Researcher: Let's start with the surface that the binder covers. It is a strongly basic patch on an HTH hxlR-type domain-containing protein from Rhodocyclales, with arginines and a lysine on its helices and a strand and a proline-containing loop at its edge. The binder is a nanobody, numbered here sequentially along its chain.
Target sequence: MPLRPKPATQPPLPHDCPLEDVLSLLAGAWTVQILWFLRAGPRRFGDLRRDLARVSTKVLTNRLRVMQAHGLLVRQVLPSNPPQVEYSLTALSRELEPVLNSMEAVARRLKQHRPPRQEG
Starting binder sequence: QVQLVESGGRLVQTGGSLRLSCAASGDTFGLEAMGWFRQAPGKEREFVAAIILSDDSTYYADSVAGRFTISRDNAKNTVALQMNSLKPEDTAIYYCAADYSEDLLDEFEYWGQGTQVTVSS

Structure prediction before any mutation:
Amino acid sequence: MPLRPKPATQPPLPHDCPLEDVLSLLAGAWTVQILWFLRAGPRRFGDLRRDLARVSTKVLTNRLRVMQAHGLLVRQVLPSNPPQVEYSLTALSRELEPVLNSMEAVARRLKQHRPPRQEG
Amino acid sequence: QVQLVESGGRLVQTGGSLRLSCAASGDTFGLEAMGWFRQAPGKEREFVAAIILSDDSTYYADSVAGRFTISRDNAKNTVALQMNSLKPEDTAIYYCAADYSEDLLDEFEYWGQGTQVTVSS
Repeated sequence: MPLRPKPATQPPLPHDCPLEDVLSLLAGAWTVQILWFLRAGPRRFGDLRRDLARVSTKVLTNRLRVMQAHGLLVRQVLPSNPPQVEYSLTALSRELEPVLNSMEAVARRLKQHRPPRQEG
Repeated sequence: QVQLVESGGRLVQTGGSLRLSCAASGDTFGLEAMGWFRQAPGKEREFVAAIILSDDSTYYADSVAGRFTISRDNAKNTVALQMNSLKPEDTAIYYCAADYSEDLLDEFEYWGQGTQVTVSS
């Protein structure tokens, strides 16, 4: 229940803001790391799991499904018996690499201006 | 987190049939694959059959295709392996396995303790 008058002069939020959507997606667990490892080419599920040594298959499967649903990955079932599943980057997600590199460079400089992090 | 219990292994004669069962319990929501592997003495464990839980797609090793059938009972979190036309080379410990991944070639995360199947001549 609102207890105060309407806001007088606020700029409207963008409808369906694309930047917020992308940032929310990239903030998801393991998302940036998965994009990083897939830069070298397609990888099987087991290879990604080893790359992310602390991830359970449940967490990794859920994350990969979300990324695929948002157009970041292509899932391919290889013609083998038993079947193998590979993941690779879409053309769209490869366009994020320079953006992520720029963000990493800035993040490194921001870390230099902060107190030392807690261990543990 | 996922416990698998196999049952049904026993001694049968060549040409006979046998049905193995595997019950999954624990954190079963989200499992994507269940299957059967076997290991004969002195040999590496080998793939036998698998089922994808989202669409019931089934896959079989060439050595058992046409003789074995994998199936599931959605109400019981149970998979079964119907083994017909058994041969002495089918003698092995049969292991149930389950995973959250659909990649069936590599490391399933969860395994049962195995059930012995022996096919006599």

Modeller: Everything here is computed, structures and outcomes alike: nobody has made or tested any of these binders, so every binding effect is a prediction. In the starting model, acidic binder residues face the target's basic ones: D27 and E32 in CDR1 pair with K58 and R65, while E102, D106, E107 and E109 in CDR3 pair with R75, R44, R50 and R49. Less polar contacts fill in around them. The binder's F47 and L105 rest on the target's P82, and Y59 in CDR2 covers P83.

Researcher: The first round pairs D to S at position 27 with Y to K at position 100. D27 has its salt bridge to the target's K58, and Y100, in CDR3, lies against the same lysine. If the starting design acquires both, which way does binding move?

Modeller: Probably nowhere; predicted binding stays flat, so the starting design remains the best design so far. S27 has no lasting contact, and K100 only grazes the target's T57 and T61. A lysine facing K58 should be unfavorable, but the binder's E107 gains salt bridges to R44 and R49, which may compensate.

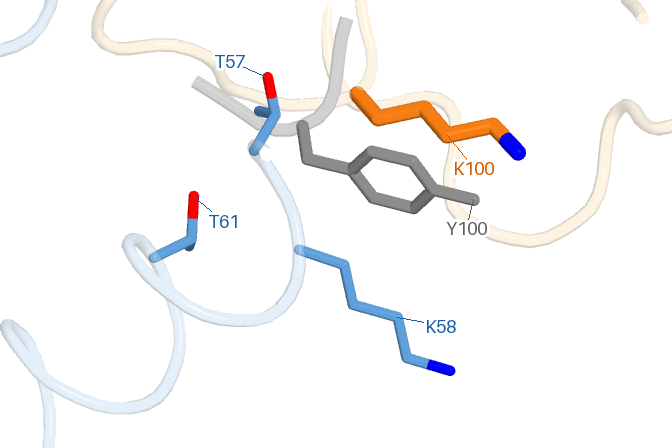
Y to K at position 100, near the target's T57, K58 and T61, with the old side chain in gray, the new one in orange and the target's residues in blue. In every panel, a dashed line is a polar contact in that particular model; the text counts only contacts that most of the models share.

Researcher: Next, Y to F at position 100 together with D to F at position 103. Y100 covers K58, and D103, also in CDR3, sits against the target's F45 and V85. Is this variant worth synthesizing for tighter binding?

Modeller: No, it is predicted to bind worse, and neither mutation is kept. Neither phenylalanine can be placed reliably, so the contacts say little. One possible reason is that D103F removes a negative charge from a basic surface, but the round can't separate the two mutations.

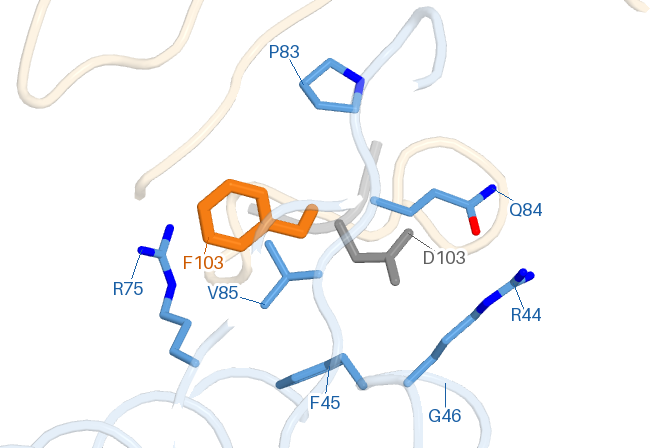
D to F at position 103, with the target's F45, R75 and V85 among the residues drawn.

Researcher: Now Y to N at position 100 alone, replacing the ring that lies on K58. The effect on binding?

Modeller: None, by prediction. The best design so far stands. N100 is smaller and makes only slight contact with the target's T57, while the binder's E107 adds a salt bridge to R49. That gain may offset the lost ring contact.

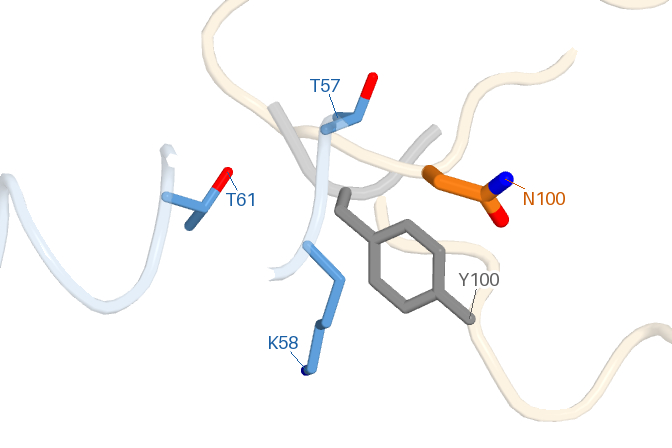
Y to N at position 100, beside the target's T57, K58 and T61.

Researcher: Then E to V at position 109, near the end of CDR3. E109 has a salt bridge to the target's R49 and a hydrogen bond to T57. Does the mutation sacrifice binding strength?

Modeller: No, predicted strength is preserved, though not improved, so E109 stays. Valine can form neither polar contact and just brushes R49 and T57. The binder's D106 now also packs against Q84, which perhaps makes up some of the difference.

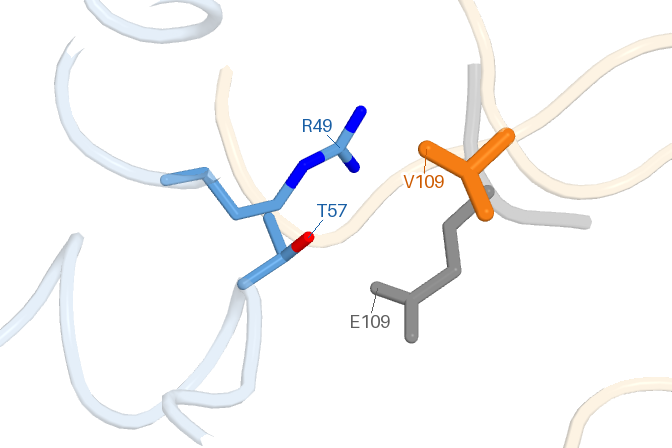
E to V at position 109, facing the target's R49 and T57.

Researcher: Another pair: E to F at position 32 and Y to D at position 100. E32 holds the target's R65 through a salt bridge, and Y100 covers K58. Would this strengthen the grip?

Modeller: No, the grip is predicted to weaken, and the pair is dropped. The model gives no dependable position for either new side chain. Losing the charge that faces R65 may contribute, but the two mutations aren't tested apart here.

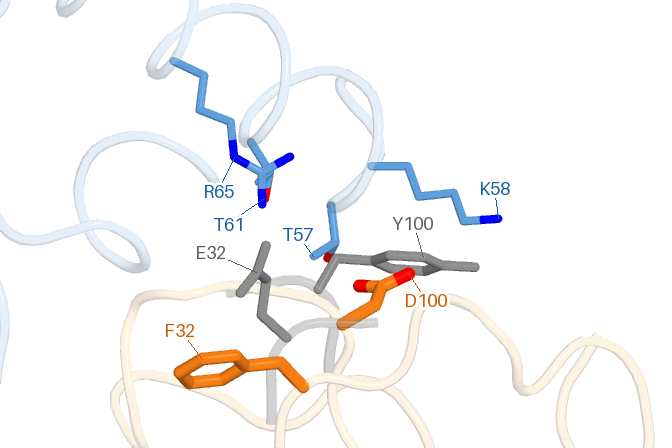
E to F at position 32 and Y to D at position 100, with the target's T57, K58, T61 and R65.

Researcher: Position 107 in CDR3 goes from E to D. E107 makes a salt bridge to the target's R50. Which direction would binding move?

Modeller: Upward, most likely: this is a predicted improvement, and D107 is carried forward. The contacts don't explain it, since the shorter D107 keeps its charge but is modelled only skimming R49.

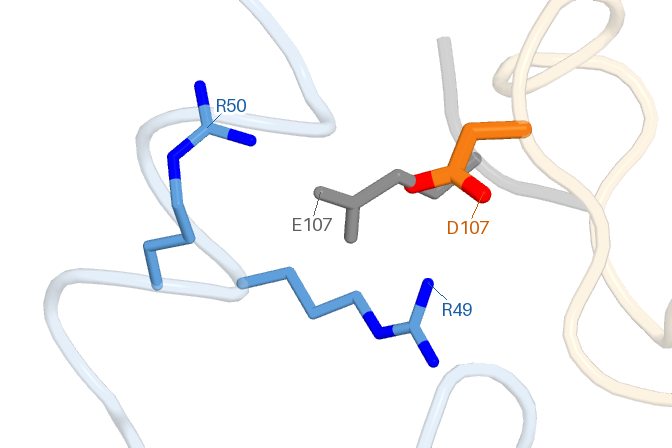
E to D at position 107, near the target's R49 and R50.

Researcher: With D107 in place, take Y to L at position 59. Y59 packs on the target's P83. Is that one worth making?

Modeller: No, it probably binds worse, so Y59 stays. L59 still covers P83, but the binder's E102 loses its salt bridge to R75. That lost charge pairing is a plausible reason.

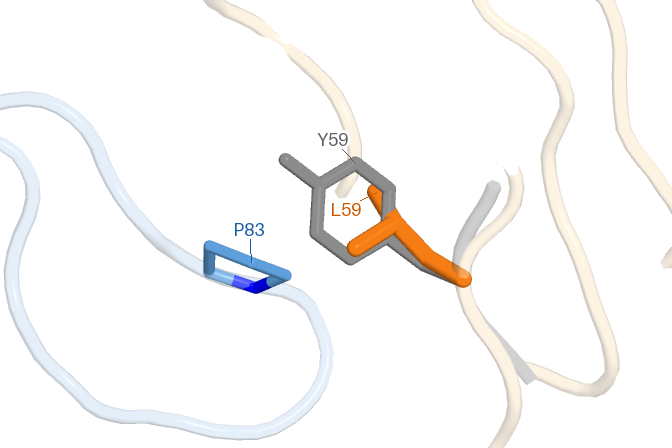
Y to L at position 59, against the target's P83.

Researcher: The same Y to L at position 59 returns with S to N at position 101. In the best design so far, S101 sits on the target's F45 and hydrogen-bonds to T61. One word?

Modeller: Decline, as predicted, and neither mutation is kept. N101 keeps both contacts and also packs on T61, and L59 still covers P83. However, the binder's D99 loses its contacts with T57, and D103 comes off F45. Those losses may outweigh the gain.

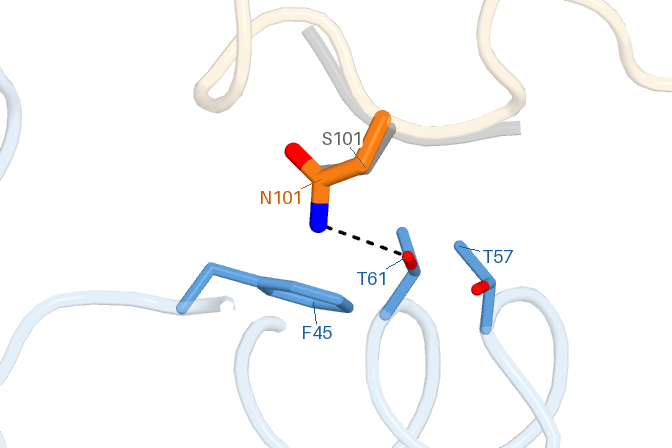
S to N at position 101, with the target's F45, T57 and T61.

Researcher: And S to N at position 101 by itself, with the same starting contacts to F45 and T61? Does it sacrifice strength?

Modeller: Yes, and the predicted loss is large. S101 stays. This time N101 has no trustworthy placement, so the contacts can't say why.

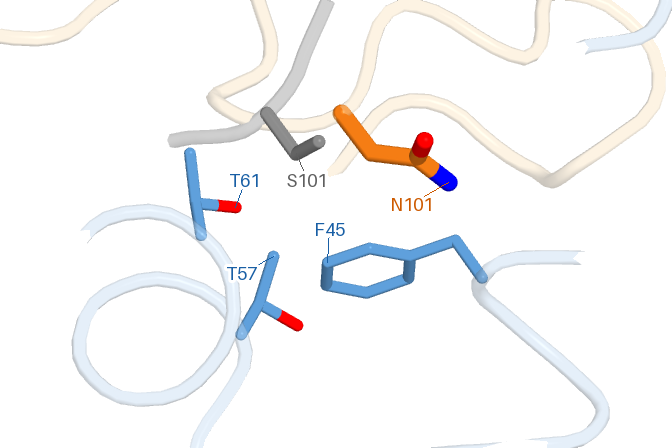
S to N at position 101 as a single mutation, near the target's F45, T57 and T61.

Researcher: What about a longer amide there, S to Q at position 101, in place of the serine that touches F45 and T61? Would it strengthen the grip?

Modeller: No, it is predicted to weaken it, and S101 remains. Q101 packs on F45 and T57 but gives up its hydrogen bond to T61. The backbones of F29 and Y100 pick up hydrogen bonds to K58 and T61, yet D99 loses T57 and D103 loses F45. The longer side chain may be disturbing its neighbors.

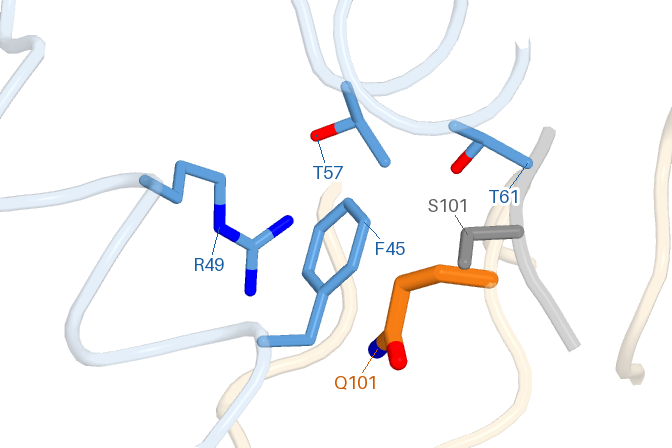
S to Q at position 101, with the target's F45, R49, T57 and T61.

Researcher: Now S to N at position 101 comes with L to A at position 104. S101 has its F45 and T61 contacts, and L104, also in CDR3, packs on F45. Which way does binding go?

Modeller: Upward, most likely, so both mutations are carried forward. N101 packs on F45 and T61 and keeps its hydrogen bond to T61, while A104 makes only light contact. The binder's D99 trades T57 for a salt bridge to R49, and D107 now packs on G46 and hydrogen-bonds to R49 through its backbone. The smaller alanine may leave room for this arrangement. N101 alone does not give the gain, and A104 alone is untested.

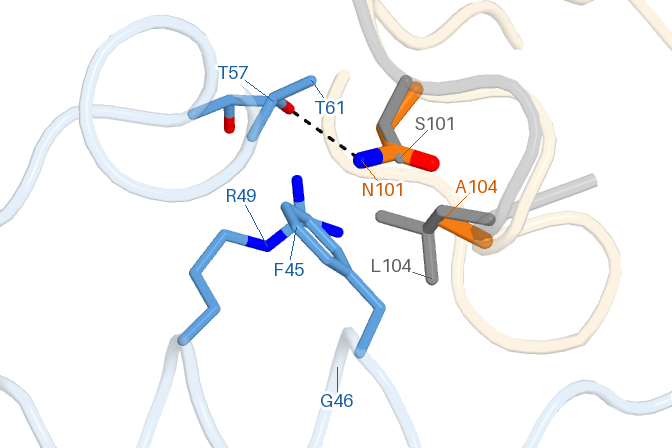
S to N at position 101 and L to A at position 104, around the target's F45, G46, R49, T57 and T61.

Researcher: From there, N to D at position 101 plus D to E at position 106. N101 touches F45 and T61; D106 pairs with the target's R44 and packs on Q84. Worth synthesizing?

Modeller: No, it is predicted to bind far worse, and N101 and D106 stay. Oddly, both new residues keep those contacts, and E106 even adds a hydrogen bond to Q84. The binder's E32 does lose its salt bridge to R65, but that alone hardly explains so large a drop.

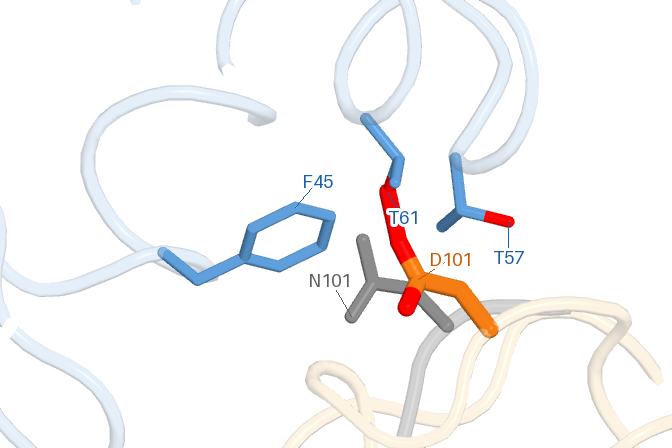
N to D at position 101, near the target's F45, T57 and T61.

Researcher: Next, D to T at position 107 and E to D at position 109. D107 packs on G46, bonds to R49 through its backbone and pairs with R50; E109 has its salt bridge to R49 and hydrogen bond to T57. In a word?

Modeller: Decline, and a large one by prediction; both original residues stay. T107 keeps the G46 and backbone contacts but, being uncharged, loses the R50 salt bridge. D109 still pairs with R49 but no longer reaches T57. The lost charge at 107 is a likely factor, though the pair can't prove it.

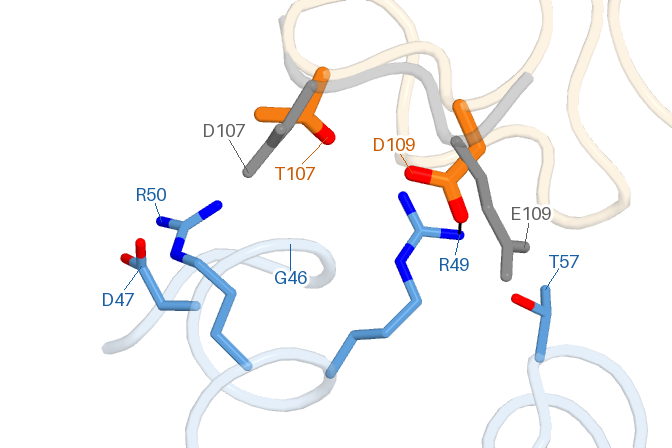
D to T at position 107 and E to D at position 109, with the target's G46, D47, R49, R50 and T57.

Researcher: Back to CDR1, with E to N at position 32, where E32 pairs with R65. Does that sacrifice strength?

Modeller: No, predicted strength is preserved, but there is no gain to carry forward. N32 makes no stable contact, while the binder's E102 forms a salt bridge to R65 instead. One acid seems to stand in for another.

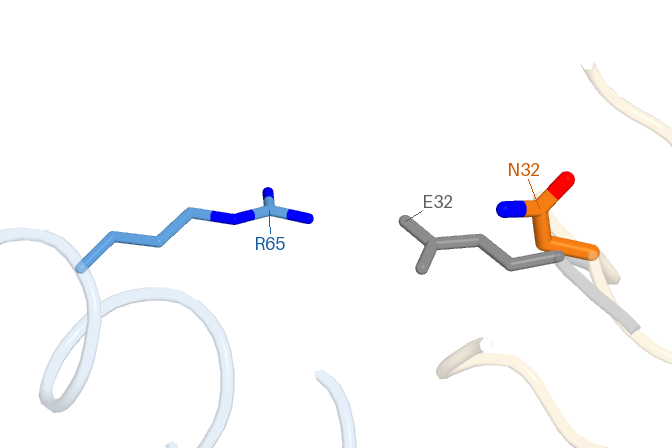
E to N at position 32, near the target's R65.

Researcher: Y to L at position 59 comes back, now with Y to H at position 100. Y59 covers P83, and Y100 packs on T57 and K58. Would the pair strengthen the grip?

Modeller: Yes, it is predicted to strengthen binding, and both mutations are carried forward. Yet L59 and H100 keep the same listed contacts as the tyrosines, so the contacts don't show why. Y59L is unfavorable alone in an earlier background, and Y100H is never isolated.

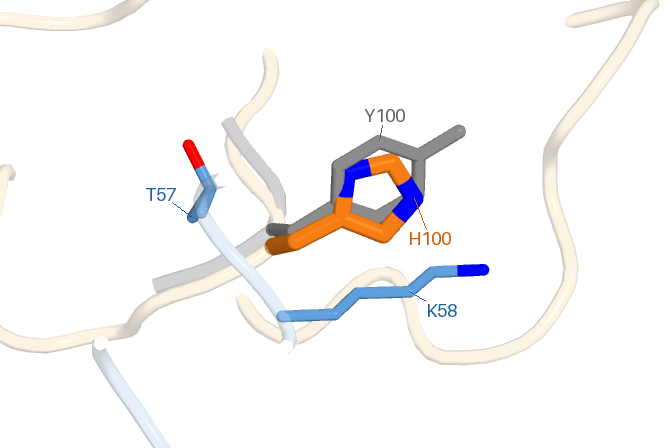
Y to H at position 100, beside the target's T57 and K58.

Researcher: Two isoleucines next: E to I at position 102 and D to I at position 107. E102 only grazes R65 and R75, while D107 holds G46, R49 and R50. Which direction?

Modeller: Downward, most likely, and by a wide margin, so both acids stay. I107 keeps G46 and its backbone bond to R49 but loses the salt bridge to R50. Removing two negative charges beside arginines probably hurts, though the share of each is unknown.

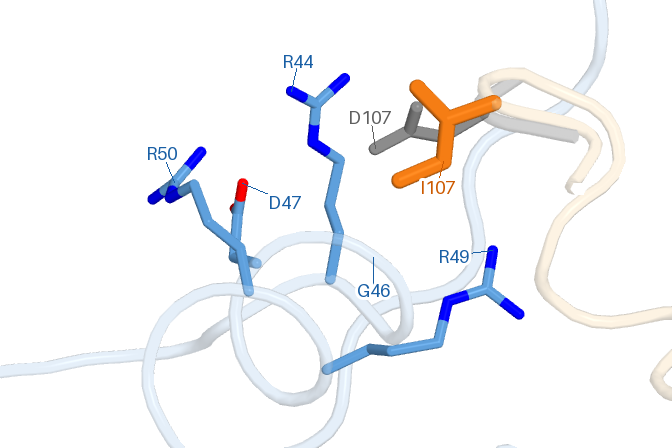
D to I at position 107, with the target's R44, G46, D47, R49 and R50.

Researcher: Now lengthen two acids: D to E at positions 103 and 106. D103 pairs with R75, packs on V85 and hydrogen-bonds to Y87; D106 holds R44 and Q84. Worth making?

Modeller: No, it is predicted to bind far worse, and both aspartates stay. The glutamates keep most of these contacts, but D27 and the backbone of F29 let go of K58, and H100 no longer packs on it. The extra length may shift the loop, but that is only an inference.

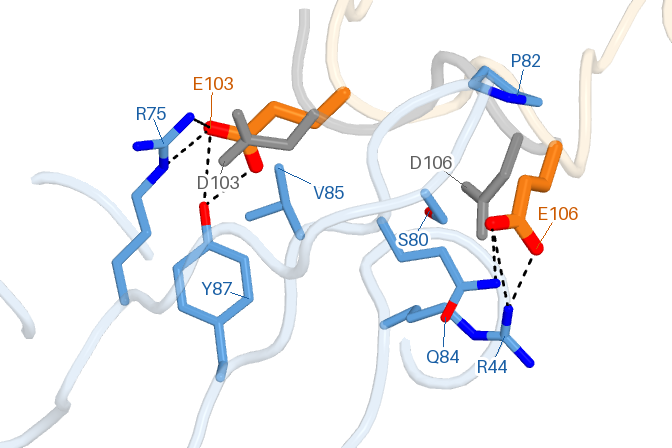
D to E at positions 103 and 106, with the target's R44, R75, Q84, V85 and Y87 among the residues drawn.

Researcher: And D to E at position 107, where D107 touches G46, R49 and R50? One word again.

Modeller: None: predicted binding is unchanged, and D107 stays. E107 pairs with both R44 and R50 and keeps the backbone bond to R49, but it loses G46 and sits near the target's D47. Repulsion between those two acids may cancel the extra pairing.

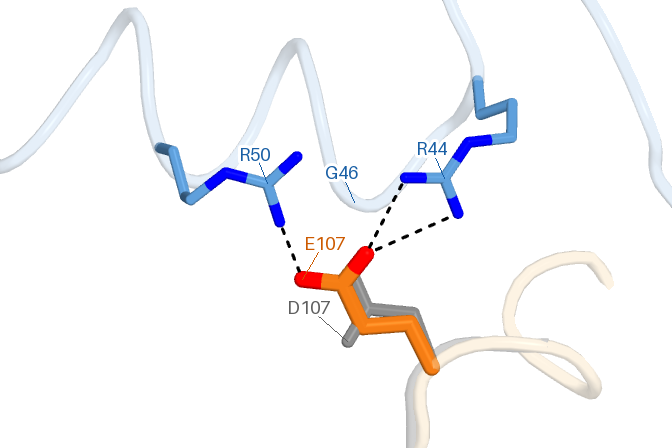
D to E at position 107, near the target's R44, G46 and R50.

Researcher: So which design comes out on top?

Modeller: The one carrying Y59L, Y100H, S101N, L104A and E107D. It is predicted to be far better than the starting design, though its modelled interface earns only moderate confidence.
Final binder sequence: QVQLVESGGRLVQTGGSLRLSCAASGDTFGLEAMGWFRQAPGKEREFVAAIILSDDSTLYADSVAGRFTISRDNAKNTVALQMNSLKPEDTAIYYCAADHNEDALDDFEYWGQGTQVTVSS

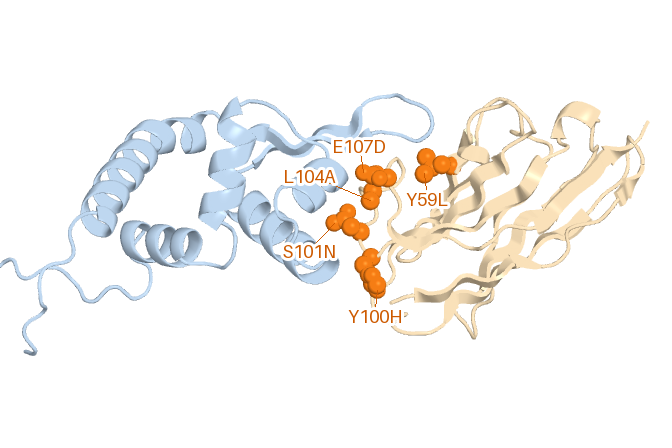
The whole final complex, with the target in pale blue, the binder in pale orange and the side chains that differ from the start as orange spheres.

Researcher: What does this target want from a binder, then?

Modeller: The predictions favor acids spread across its basic patch. In CDR3, D103 faces R75, D106 faces R44, and D107 faces R50. Keep 107 acidic: aspartate improves on glutamate in one background and equals it in another, while threonine and isoleucine appear only in pairs that do far worse. Keep aspartate at 103 and 106 too, with some doubt, because their replacements are tested only in combinations. E32 and E109 look more forgiving, since losing either charge alone leaves predicted binding flat.

Position 101 wants a small polar side chain that reaches F45 and T61, and asparagine is favored only alongside alanine at 104. Position 100 tolerates several side chains, with histidine favored together with leucine at 59, where a nonpolar surface covers P83. F47 and L105 also supply nonpolar contact at the proline loop, though neither is ever varied. Avoid stripping acids from the center of CDR3, and avoid judging a mutation apart from its background: N101 and L59 each look poor alone, yet each belongs to a pair that is predicted to help.